Substitutions in an antibody Fv directed at a KaiC-like protein

The target is a KaiC-like domain-containing protein from a Desulfurococcaceae archaeon, or possibly one domain of it: MRVISDLRELMEVVYGRDVVLVVISRTGVPEARVLQKTLRRIEEKSRGLVTTVMFLSEELKNDTVTISLFFKGVEVVRQDGIFGNEKKDYEALKWTISSVLNSRGVETPF

The starting design is an antibody Fv with heavy and light variable domains: VH: QVQLVESGAEVKKPGSSVKVSCKASGGTFSRLQISWVRQAPGRGLEWMGRFIPLLDLKNYAQNFPGRVTITADKSTSTVYMELRSLTSDDTAVYYCARVSDRGGLDVWGQGTMVTVSS VL: AIRMTQSPSTLSASVGDRVTITCRASQTIKNDLAWYQQKPGKAPKLLIYDASKLQSGVPSRFSGSGSGTEFTLTISSLQPDDFATYYCQQYYDRKQVTFGQGTRLEIK

Binder residues carry the prefix H: for the heavy chain or L: for the light chain, and residues without a prefix belong to the target. Numbering runs sequentially along each chain, without an antibody numbering scheme.

The site has a hydrophobic patch formed by helix residues Leu7, Met11 and Tyr15 and strand residues Ile24, Phe55 and Phe70, which the binder covers with CDR-H2. CDR-H1 meets the strand from Val74 to Arg78, and CDR-H3 reaches Ser103 and Arg104 in a helix. The light chain faces Tyr15 and the charges of Glu12, Asp18 and Lys72.

Each variant is made from the best design so far, called the template, and compared with it. All structures and binding effects here are computed estimates that would need confirming by experiment.

How does H:R31W with H:I52W change affinity for the target? It is predicted to lower it greatly. H:Arg31 forms a salt bridge with Glu75 and a hydrogen bond to the Val76 backbone, while H:Ile52 grazes Tyr15, Phe70 and Gly73. With the tryptophans, the binder sits differently: H:Trp31 lies among Leu7, Leu10, Met11, Val14, Tyr15 and Phe70, and H:Trp52 meets Leu7. The new hydrophobic contacts apparently do not make up for losing the original arrangement, and neither substitution is kept.

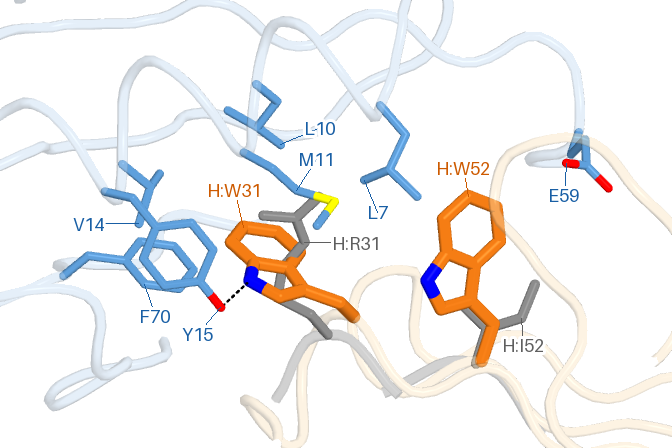
H:R31W and H:I52W near Leu7, Met11, Tyr15 and Phe70, with the old binder laid onto the new pose, old side chains gray, new ones orange and target residues blue. Only one of the repeated predictions is pictured each time, with dashes for its possible hydrogen bonds; only those that persist from model to model count as bonds in the text.

Could you say whether H:I52S with H:R102F is a favourable change for binding? No, it is predicted to be unfavourable, and the template stays. H:Ser52 loses the light contacts of isoleucine. H:Arg102 rests against Arg104 and hydrogen-bonds to the Ser103 backbone, whereas phenylalanine has no side-chain donor and finds no lasting partner. Either loss could be responsible.

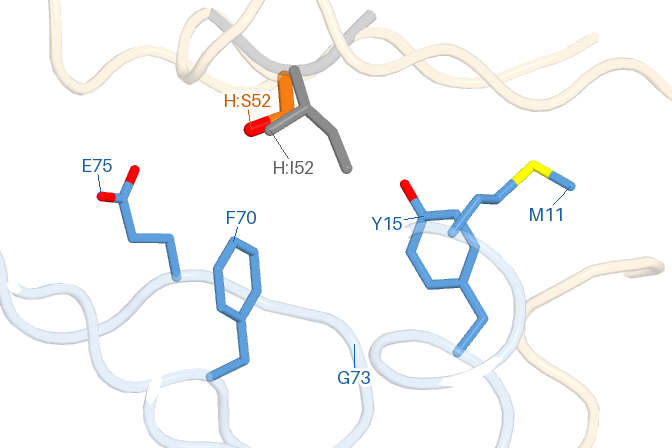
H:I52S beside Met11, Tyr15, Phe70 and Gly73.

Is predicted binding stronger or weaker for the H:L54Y variant? Neither; it is about equal, so leucine stays. H:Leu54 sits against Ile24, Phe70 and Glu75, while tyrosine meets Ile24 and Arg78. Its neighbour H:Leu55 trades Leu7 and Phe55 for Phe70, and H:Ser30 gains a hydrogen bond to Arg78. The larger ring seems to redistribute contacts without a net benefit.

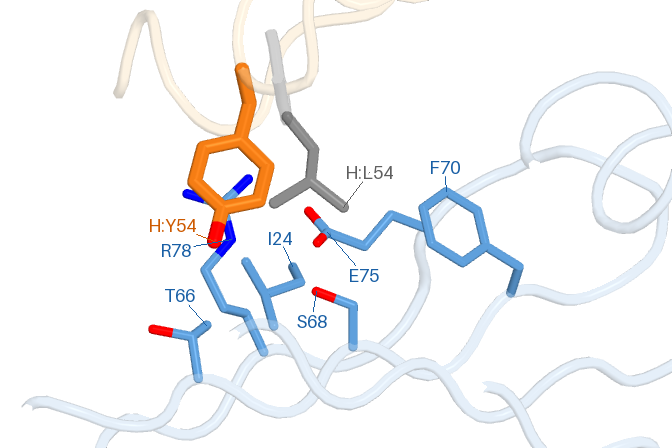
H:L54Y with Ile24, Phe70, Glu75 and Arg78.

What is your best estimate of whether H:L54F with H:S100D strengthens, weakens or preserves binding? It weakens binding greatly, by this estimate, and is dropped. In the template, H:Leu54 lies on the hydrophobic patch and H:Ser100 only brushes Val74. The variant cannot be placed reliably on the target, so there are no new contacts to explain the loss.

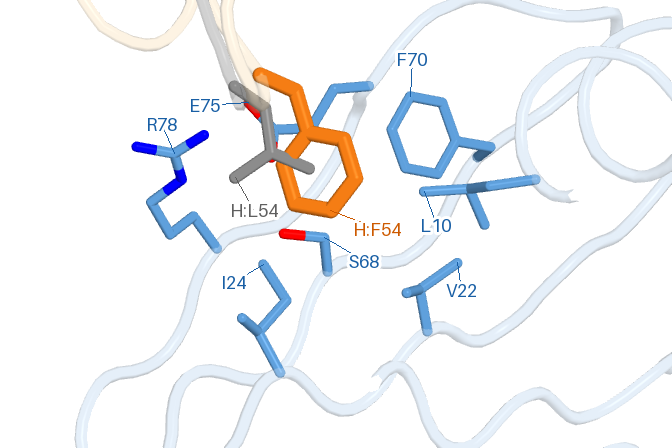
H:L54F near Ile24, Phe70, Glu75 and Arg78.

How does H:D101Q change affinity? It probably leaves it unchanged, according to the prediction, and aspartate is retained. H:Asp101 holds Arg104 through a salt bridge and a backbone hydrogen bond. Glutamine instead lies along Val74 and Val76 and hydrogen-bonds to the Glu75 backbone. Contact with the strand appears to compensate for the lost charge pair.

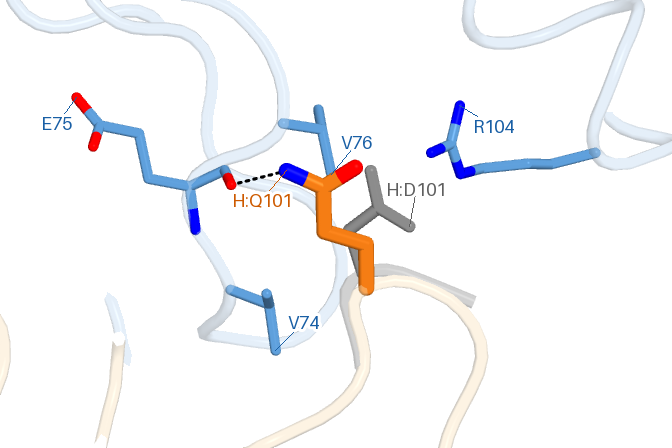
H:D101Q with Val74, Glu75, Val76 and Arg104.

Is H:I52L with H:V99I a favourable change for binding? Yes, it is predicted to be favourable. H:Leu52 skims Tyr15, Phe70 and Gly73 much as isoleucine does. H:Val99 hardly reaches Val74, but isoleucine, one carbon larger, settles against it, and H:Gln33 gains contact with Glu75. Closer hydrophobic packing is a plausible reason, although the two substitutions are not separated here. Both enter the template.

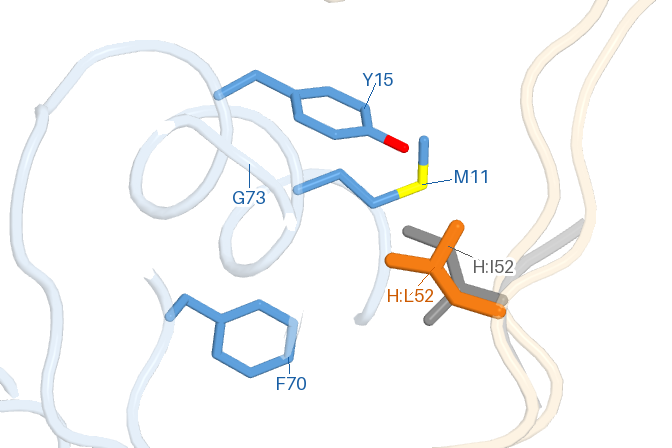
H:I52L beside Met11, Tyr15, Phe70 and Gly73.

Which word fits the H:L52T variant's predicted binding, stronger or weaker? Stronger, and it becomes the template. Of leucine's faint contacts with Tyr15, Phe70 and Gly73, threonine keeps only Phe70. The gains are nearby: H:Arg50 hydrogen-bonds to the Gly73 backbone and H:Leu54 reaches Arg78. A compact, branched side chain may give its neighbours room to settle.

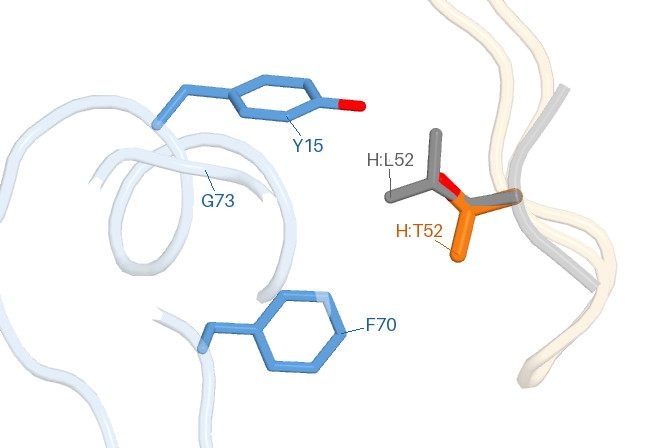
H:L52T with Tyr15, Phe70 and Gly73.

Would you estimate that H:Q33E strengthens, weakens or preserves binding? It is predicted to weaken it greatly, so glutamine stays. H:Gln33 lies against Glu75 and hydrogen-bonds to its backbone, while the variant has no dependable bound arrangement. Glutamate has nearly the same shape, but it lacks the amide donor and would bring a negative charge beside Glu75, which may explain the loss.

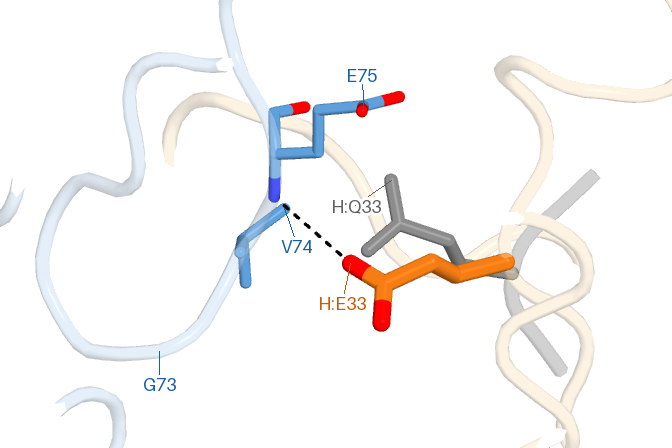
H:Q33E beside Gly73, Val74 and Glu75.

What does H:L57V with L:R94F do to affinity? It is expected to lower it greatly, and neither is kept. H:Val57 retains leucine's contact with Met11 and adds Leu7. L:Phe94 still lies against Tyr15 and Lys72 and adds Gly73, but it loses arginine's salt bridge with Asp18 and hydrogen bond to the Arg17 backbone. H:Arg102 also slips from Arg104. The lost polar bonds are a likely cause, though the valine may contribute.

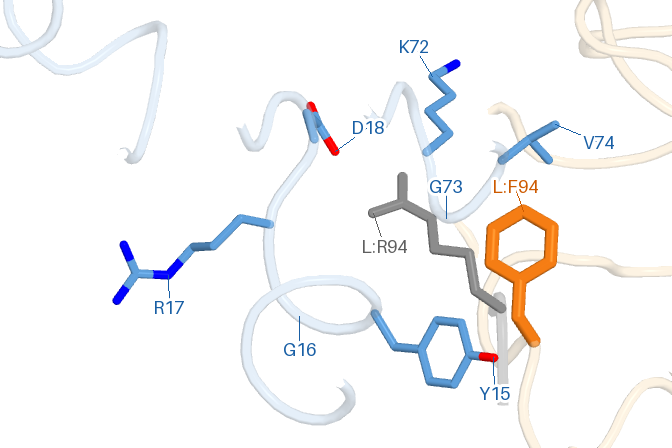
L:R94F with Tyr15, Arg17, Asp18 and Lys72.

Could you say whether H:L57R with H:S100N favours binding? No, the prediction is strongly unfavourable, and the template stands. H:Leu57 normally rests on Met11, and H:Ser100 is only just within reach of Val74. A charged arginine may suit the hydrophobic helix face poorly, but the variant's placement is too uncertain to show what either substitution does.

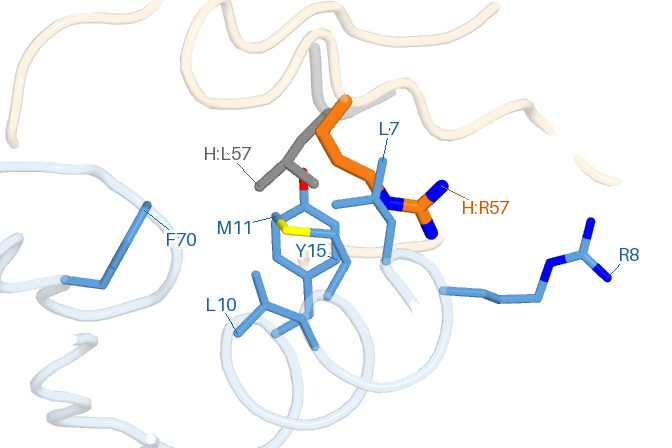
H:L57R near Leu7, Arg8, Met11 and Tyr15.

With H:S100D alone, is modelled binding stronger or weaker? Weaker, so serine remains. Both side chains make only glancing contact with Val74, but their neighbours change. H:Ile99 loses its packing against Val74 and H:Asp101 its backbone hydrogen bond to Arg104. This suggests a disturbed CDR-H3, which new contacts from H:Gln33 to Val74 and H:Thr52 to Phe70 do not offset.

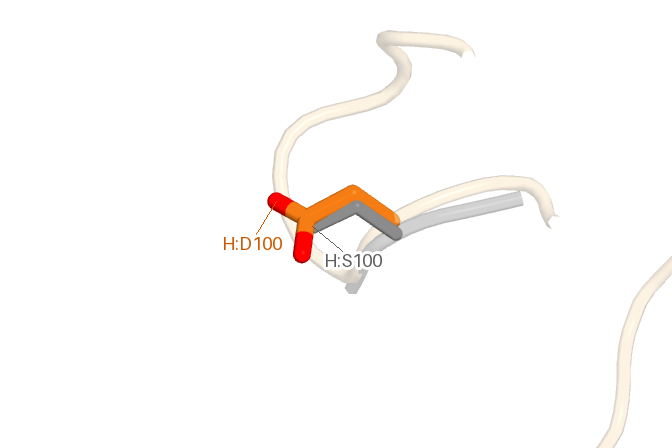
H:S100D, with no target residue close enough to be drawn.

By your best estimate, does L:R94Q strengthen, weaken or preserve binding? It weakens it, by this estimate, and is not kept. Glutamine stays against Tyr15, meets Gly73 and hydrogen-bonds to the Lys72 backbone, but arginine's links to Asp18 and Arg17 disappear. New hydrogen bonds from H:Asn59 to Tyr15 and L:Asn31 to Lys72 do not rescue it, suggesting that arginine's charge and reach matter here.

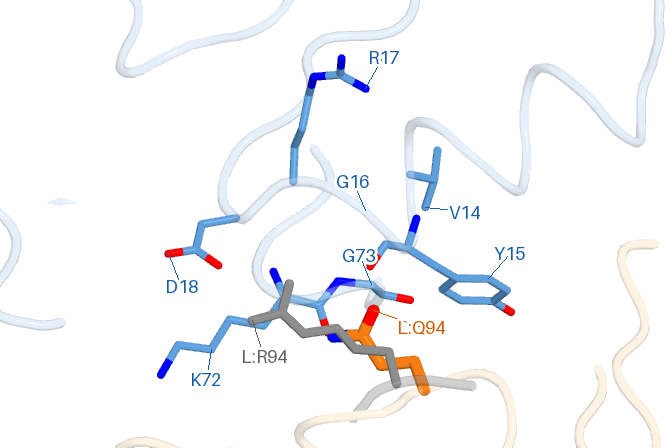
L:R94Q with Tyr15, Arg17, Asp18, Lys72 and Gly73.

How does H:S100R change affinity? It is predicted to lower it greatly, and the template is unchanged. H:Ser100 scarcely meets Val74, and the variant yields no trustworthy complex, so contacts do not explain the result. One possibility is that the loop needs a small residue here to hold its shape.

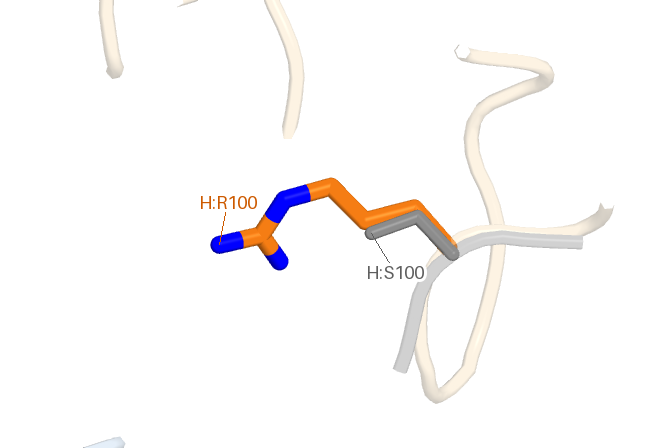
H:S100R laid onto the template's pose, with no target residue close enough to be drawn.

Is H:I99L a favourable change for binding? No, it is computed to be unfavourable, and isoleucine stays. Leucine still rests against Val74, but H:Asp101 loses its backbone hydrogen bond to Arg104. The two side chains are the same size, so isoleucine's branching close to the backbone may be what supports the loop.

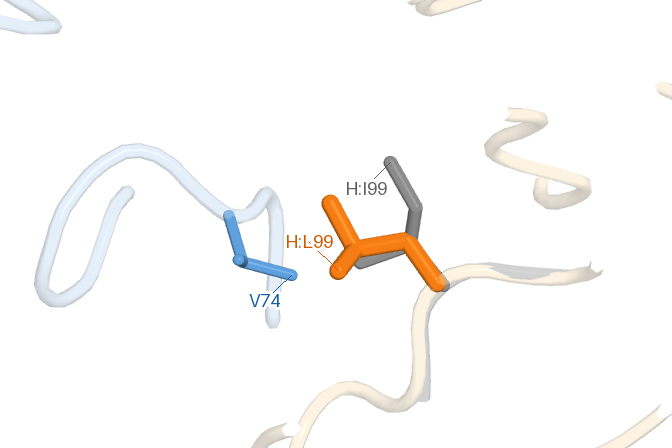
H:I99L beside Val74.

For H:I99M with H:R102E, is predicted binding stronger or weaker? Much weaker, and both are dropped. Methionine only grazes Val74 where isoleucine sits snugly. H:Glu102 largely loses arginine's contact with Arg104, and H:Arg50 loses its bond to the Gly73 backbone. Glutamate might be expected to attract Arg104, but no salt bridge appears. Looser packing at either position could account for the result.

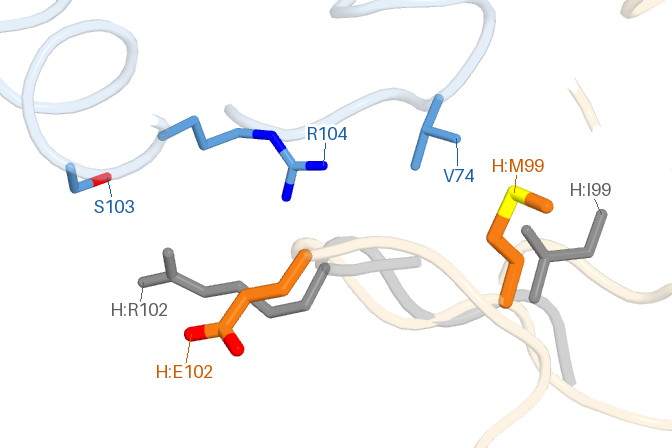
H:R102E and H:I99M with Val74, Ser103 and Arg104.

Would you expect H:L55F with H:L57Y to strengthen, weaken or preserve binding? It preserves it, by this estimate, and the leucines remain. H:Phe55 keeps Leu7, Ile24 and Phe55 and adds Leu10 and Met11. H:Tyr57 keeps Met11 and adds Leu7 and Tyr15. The patch seems to have room for these rings, but the contacts do not explain why wider coverage brings no gain.

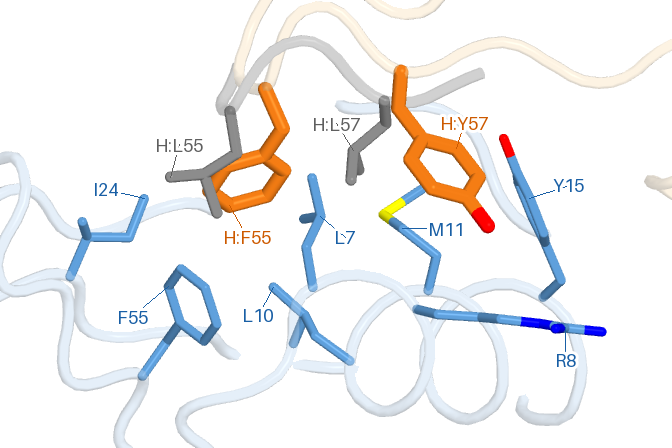
H:L55F and H:L57Y with Leu7, Leu10, Met11, Tyr15, Ile24 and Phe55.

What does L:D32E with L:V97L do to affinity? It is predicted to raise it, and both join the template. Like aspartate, L:Glu32 lies against Lys72 and forms a salt bridge with it, though it also comes near the like charge of Asp18. Neither valine nor leucine at L:97 makes lasting contact with the target. The contacts leave the gain unexplained; a longer reach to Lys72 or better packing within the Fv could contribute.

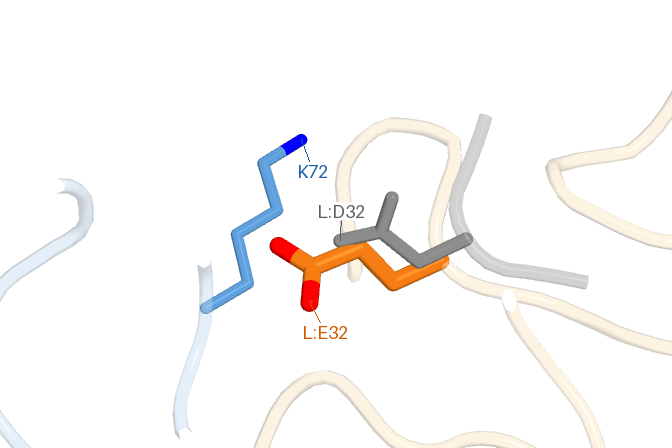
L:D32E beside Lys72.

Could you say whether L:R94L is favourable for binding? No, it is predicted to be strongly unfavourable, and arginine stays. Leucine maintains contact with Tyr15 and Lys72 but cannot form the salt bridge with Asp18, and H:Arg102 loses its packing against Arg104. Every replacement tried at L:94 gives up that salt bridge, which supports the inference that it matters.

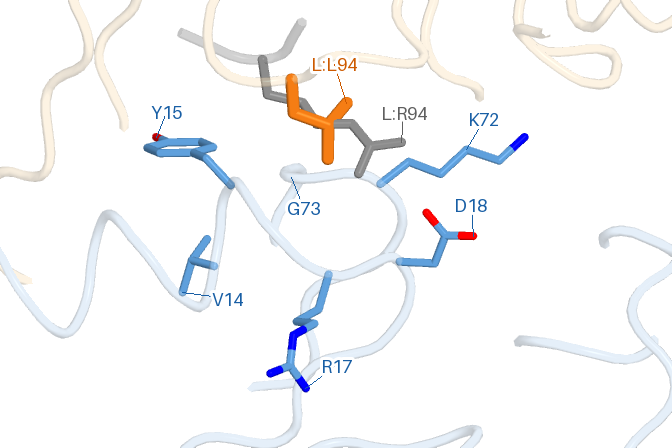
L:R94L with Tyr15, Arg17, Asp18 and Lys72.

The best design overall carries H:I52T, H:V99I, L:D32E and L:V97L, and is predicted to bind far better than the starting design: VH: QVQLVESGAEVKKPGSSVKVSCKASGGTFSRLQISWVRQAPGRGLEWMGRFTPLLDLKNYAQNFPGRVTITADKSTSTVYMELRSLTSDDTAVYYCARISDRGGLDVWGQGTMVTVSS VL: AIRMTQSPSTLSASVGDRVTITCRASQTIKNELAWYQQKPGKAPKLLIYDASKLQSGVPSRFSGSGSGTEFTLTISSLQPDDFATYYCQQYYDRKQLTFGQGTRLEIK

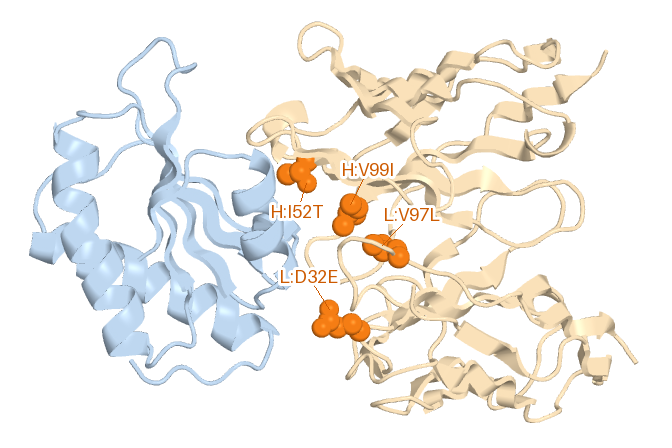
The whole final complex, with the target pale blue, the binder pale orange and the side chains that differ from the start as orange spheres.

What does this target want from a binder? The predictions favour a hydrophobic centre bordered by specific polar contacts. Leucines at H:54, H:55 and H:57 cover the patch around Leu7, Met11, Ile24 and Phe70. Tyrosine at H:54, or phenylalanine and tyrosine together at H:55 and H:57, is tolerated without improvement. Compact threonine is preferred to leucine at H:52, and isoleucine to leucine at H:99, against Val74.

Around that centre, the predictions favour arginine at L:94 for Asp18 and neutral glutamine at H:33 for the Glu75 backbone. The best model also pairs H:Arg31 with Glu75, L:Glu32 with Lys72 and L:Lys95 with Glu12, while H:Arg50 holds Tyr15 and Gly73. H:Asp101 and H:Arg102 engage Arg104, though glutamine serves about as well at H:101.

The predictions argue against a negative charge at H:33, an uncharged residue at L:94 and larger, charged replacements for H:Ser100, despite its slight contact with the target. Tryptophans at H:31 and H:52, arginine at H:57 and replacements for H:Arg102 also look risky, although that evidence comes only from paired substitutions.